Scientist: The target is a bacterial DUF4411 family protein, with this sequence: MYLLDANTYIQAKNLHYQMSFCPAYWHWLDEQFQAGQLASISSVYHELTVQNDELTEWVKMRKAHFLPVSSEDIQDQFGSVAEYVSGLEDKKAEHIADFLGNADPWLVATACASGATVVTHEAPVPDNSSKVKIPNVCRAFDVPYITTYELLNTLDAQFVLGRSS

The starting design is an 89-residue minibinder: RLVRRFSFAGFELEIEVVAYGDGPEERRYRIVRIIRYRDRDDDEDEEIELFLKIYREVETKRSPEELLEAAVDFVKRLAENLARKLRRR

Colleague: All structures and binding effects here come from computational prediction, not laboratory measurement.

Scientist: I'm tempted to drop the first trial's mutation, binder L82→F. Would that mean missing a better binder?

Colleague: No, predicted binding is about the same. In the binder's helix, L82 rests against target A93 and I96. The larger phenylalanine keeps both and reaches target A97, while binder L78 shifts from target L100 to A82. This hydrophobic patch seems to accept extra bulk without rewarding it, so the starting design remains the baseline.

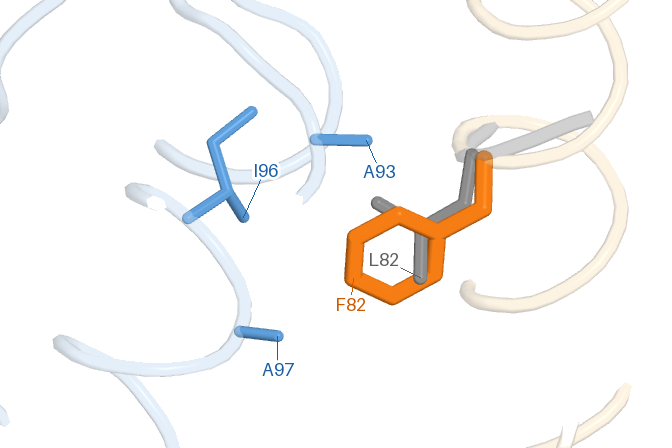
L82→F beside target A93, I96 and A97, with the old side chain gray, the new one orange and target residues blue. The close-ups each come from a single predicted structure, whose polar contacts are dashed; the discussion ignores those that don't recur across predictions.

Scientist: If we swap in I54→M, does the binder hold onto the target any differently?

Colleague: Not really, in the prediction. Position 54, on the binder's fourth strand, lies against target F78 either way. Branched isoleucine and flexible methionine both offer that ring a nonpolar surface. We keep isoleucine.

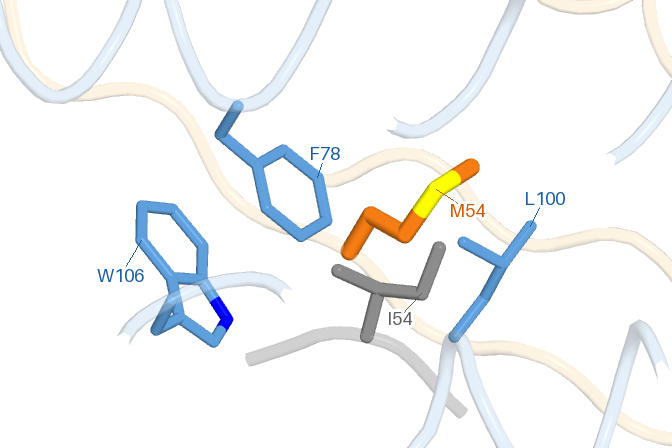
I54→M with target F78, L100 and W106.

Scientist: Any binding benefit from E57→D?

Colleague: No predicted benefit, no harm. This fourth-strand glutamate only grazes target S70 and Q75. Aspartate does likewise and also brushes target V69. Shortening such a peripheral acid probably matters little, and the baseline stands.

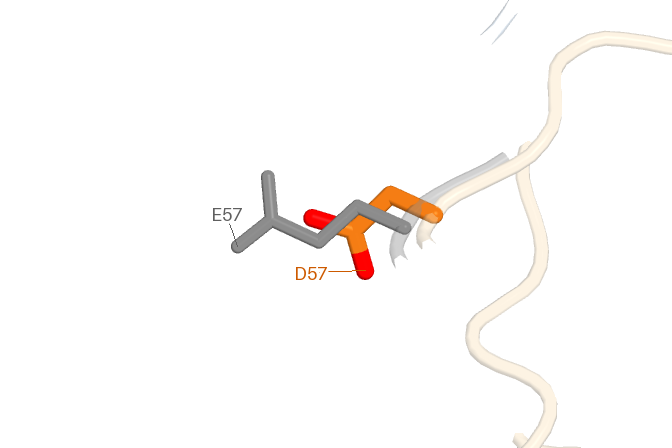
E57→D, with no target residue close enough to draw.

Scientist: What's the verdict on Y55→M with E59→L?

Colleague: Unfavourable, with much weaker predicted binding. On the fourth strand, Y55 originally just brushes target W106, and E59 target S70. The variant cannot be placed reliably on the target. Such faint contacts don't explain so large a loss, and I can't separate the two mutations. Neither is kept.

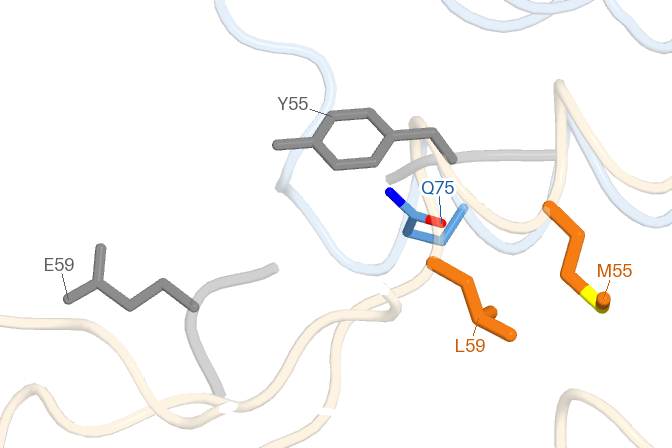
E59→L and Y55→M near target Q75, with the variant laid onto the earlier design's pose.

Scientist: Would leaving out E57→Q cost us a better binder?

Colleague: No, it's expected to bind about the same. Glutamine skims target S70 and Q75 just as glutamate does, which suggests the negative charge is dispensable. The baseline is unchanged.

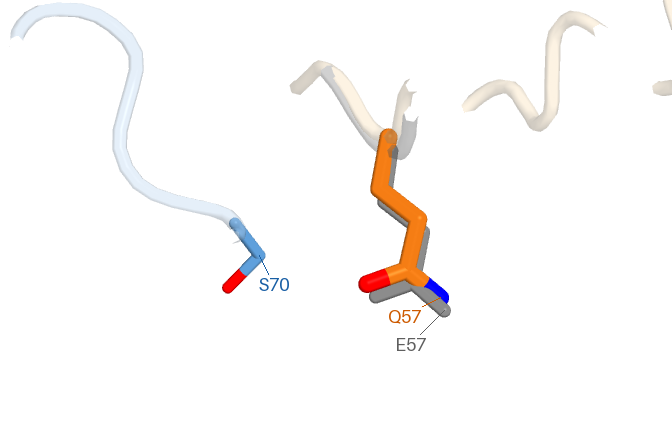
E57→Q near target S70, with the old binder laid onto the new pose.

Scientist: If we combine Y55→L, E57→Q and E59→P, does the hold change?

Colleague: Yes, the modelled hold weakens. L55 and Q57 now press against target S70, and the backbone of L55 hydrogen-bonds to target Q75. But P59 has no lasting contact, binder T60 loses its hydrogen bond to target E72, and binder L50 and L78 leave target A93 and L100. Proline lacks a backbone NH and may disturb the strand, though the tyrosine's loss could also matter. We discard the set.

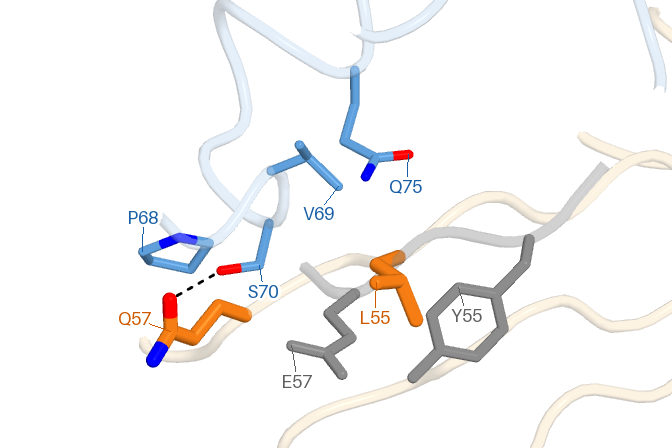
E57→Q and Y55→L with target P68, V69, S70 and Q75, the old binder laid onto the new pose.

Scientist: Is there any benefit from F74→L with K85→V?

Colleague: Neither benefit nor harm is predicted. Both sit in the binder's helix. Position 74 trades target F78 and A82 for G79. Valine at 85 cannot make lysine's hydrogen bond to the target L88 backbone, but keeps target I96 and adds A93. Binder N81 also gains a hydrogen bond to the target E83 backbone. Gains and losses may cancel, and the baseline stays.

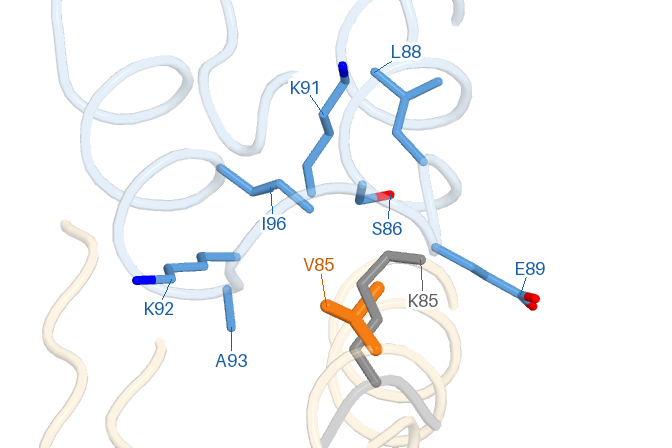
K85→V with target S86, L88, E89, K91, K92, A93 and I96.

Scientist: And the verdict on R56→K with R62→N?

Colleague: Unfavourable, as predicted binding declines. On the fourth strand, lysine preserves arginine's hydrogen bond to target Q75 and its packing against Q75 and W106. In the following loop, position 62 loses a faint contact with target E72. Removing positive charge near that acid might hurt, but neither mutation is isolated. Both are dropped.

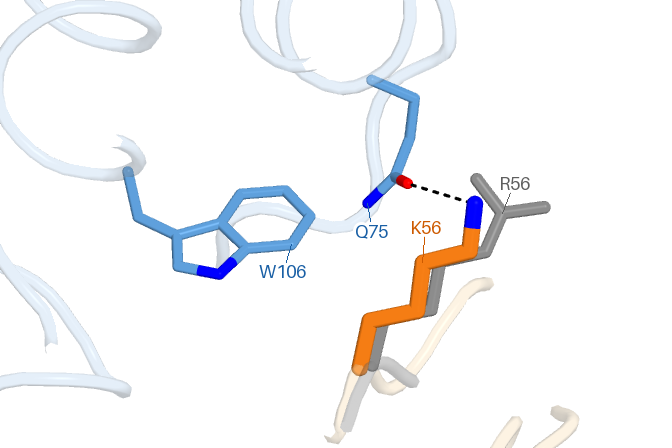
R56→K with target Q75 and W106.

Scientist: I'm tempted to drop E49→R with R89→Q. Would I miss a better binder?

Colleague: Yes, keep the pair; it's predicted to bind better. Neither original residue has a persistent target contact. Now R49, on the fourth strand, forms a salt bridge with target E94, while the terminal Q89 brushes target K92 and A93. Binder L50 shifts from target E94 to A97. Turning a like charge into an opposite one is a plausible explanation, although the mutations share the credit. This becomes the baseline.

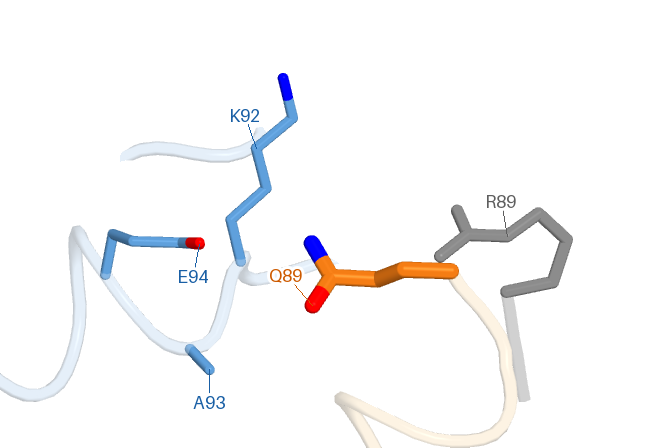
R89→Q with target K92, A93 and E94.

Scientist: If we swap in E57→Q, V58→I and L86→G, does it hold on differently?

Colleague: Yes, it loses hold in the model. The strand gains contacts: the Q57 backbone hydrogen-bonds to target Q75, and position 58 goes from grazing target S70 to lying against E72 and Q75. In the helix, however, glycine gives up leucine's contact with target A93. Glycine also tends to destabilize helices, so I suspect it, without proof. None is adopted.

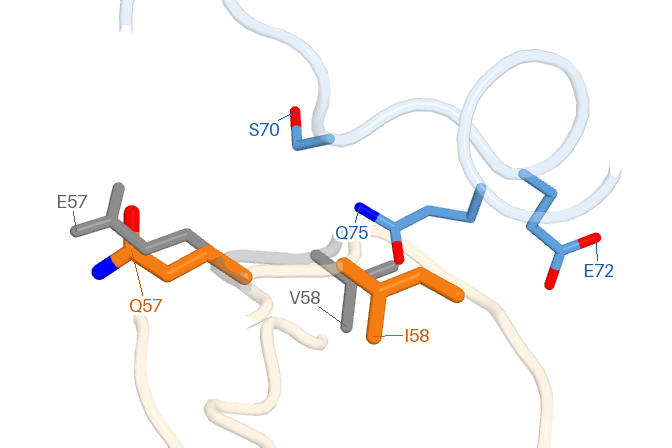
E57→Q and V58→I with target S70, E72 and Q75.

Scientist: Any binding benefit from R56→Q?

Colleague: Yes, a predicted benefit. Glutamine retains the hydrogen bond to target Q75 and the contact with W106, while losing arginine's packing on Q75 and its bond to the target S71 backbone. Binder V58 now settles against target Q75. A shorter, neutral side chain that still hydrogen-bonds may let the strand seat better. Q56 joins the baseline.

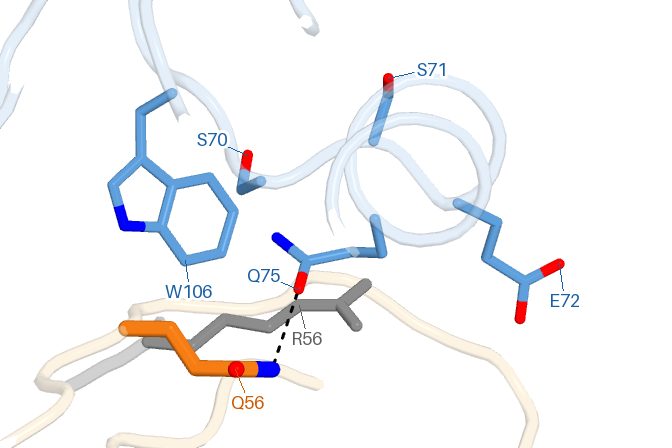
R56→Q with target S70, S71, E72, Q75 and W106.

Scientist: What's the verdict on S7→Y, V58→I and F74→L together?

Colleague: Favourable: computed binding improves. Isoleucine's extra carbon extends position 58 from target Q75 to S71 and E72 as well. L74 keeps target F78 and exchanges A82 for G79. Binder Q56 gains a hydrogen bond to the target V69 backbone, and binder R62 meets target E72. Position 7, on the first strand, stays off the interface. Closer packing may explain the gain, but I58 and L74 have each appeared in sets that brought no improvement, so none gets sole credit. All three carry forward.

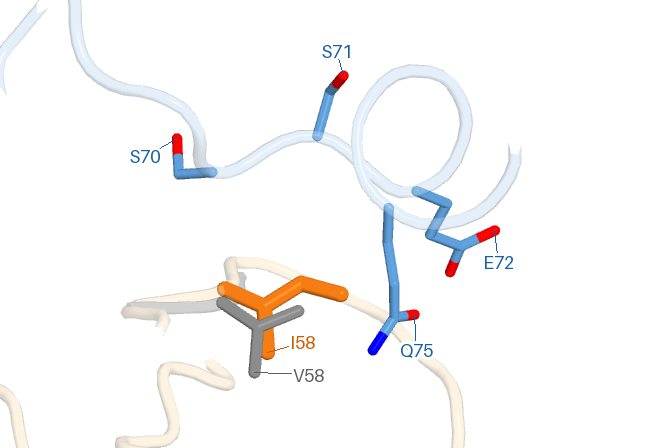
V58→I with target S70, S71, E72 and Q75.

Scientist: Would dropping I31→V, Q56→F and Q89→D mean missing a better binder?

Colleague: No, drop them; predicted binding declines. Phenylalanine still lies against target Q75 and W106, but cannot make glutamine's hydrogen bonds to Q75 and the V69 backbone. D89 loses a bond to the target A93 backbone, and V31, on the third strand, loses a slight touch of target Q75. Binder R62 also gives up its salt bridge with target D76. The thinner polar network probably accounts for the decline, whichever mutation matters most.

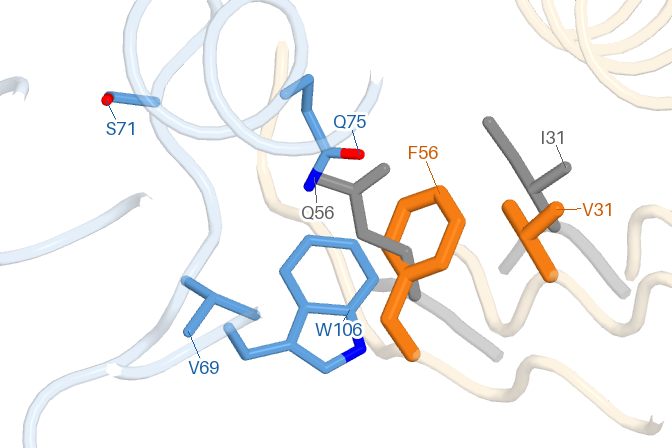
Q56→F and I31→V with target V69, S71, Q75 and W106.

Scientist: Does L78→H change the binder's hold?

Colleague: Yes, the predicted hold is far weaker. This helix leucine sits against target A82, and with histidine no dependable bound arrangement emerges. A polar ring probably fits poorly where a nonpolar side chain meets the target helix. Leucine stays.

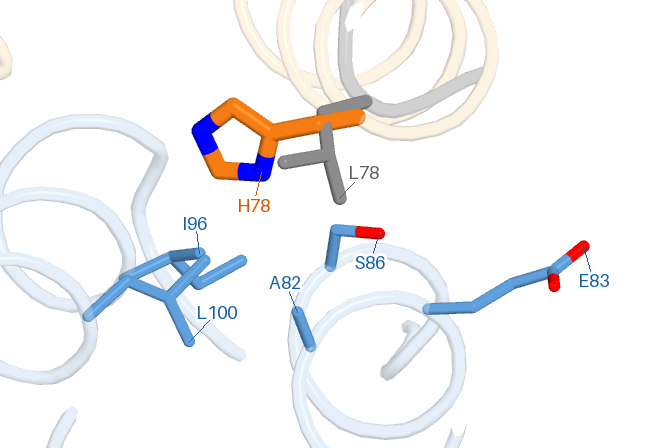
L78→H with target A82, E83, S86, I96 and L100, the variant laid onto the earlier design's pose.

Scientist: Any benefit from Y55→E?

Colleague: None; it's a predicted liability. Tyrosine's light touch on target W106 disappears. Although binder F51 gains target A93, E94 and A97, the binder loses R49's salt bridge, L50's contact with target A93 and Q56's bond to target V69. Tyrosine may help position the whole strand, which would fit the decline in every trial replacing it. We keep it.

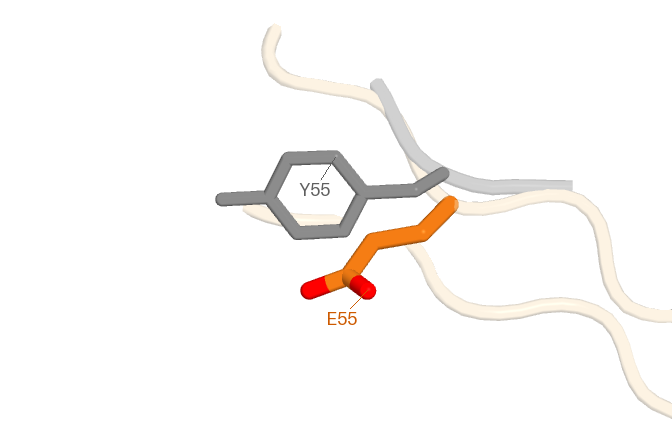
Y55→E, with no target residue near enough to be shown.

Scientist: Which design is best overall?

Colleague: The one carrying S7→Y, E49→R, R56→Q, V58→I, F74→L and R89→Q. It is predicted to bind far better than the start, with a confidently modelled interface: RLVRRFYFAGFELEIEVVAYGDGPEERRYRIVRIIRYRDRDDDEDEEIRLFLKIYQEIETKRSPEELLEAAVDLVKRLAENLARKLRRQ

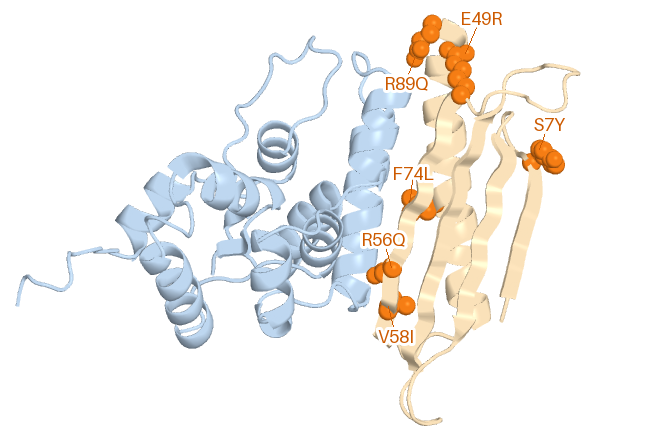
The final complex, target pale blue and binder pale orange, with side chains that differ from the start as orange spheres.

Scientist: So what does this target want from a binder?

Colleague: The predictions favor a strand and a helix presenting nonpolar side chains, binder L50, L52, I54, L74, L78, L82 and L86, to target F78, A82, A93, I96, A97 and L100. Beside that patch, they favor neutral, hydrogen-bonding Q56 at target Q75 and V69, with aliphatic I58 alongside and T60 bonding to target E72.

Around the rim, binder arginines meet target acids: R49 with E94, R62 with E72 and D76, R77 with E83, and R88 with E89. Binder N81, K85 and Q89 add hydrogen bonds.

Position 57 tolerates conservative changes, as do 54 and 82. The predictions argue against histidine at 78 and against replacing Y55. Less certainly, since these come in combinations, they discourage glycine at 86, leucine or proline at 59, phenylalanine at 56 and losing R62.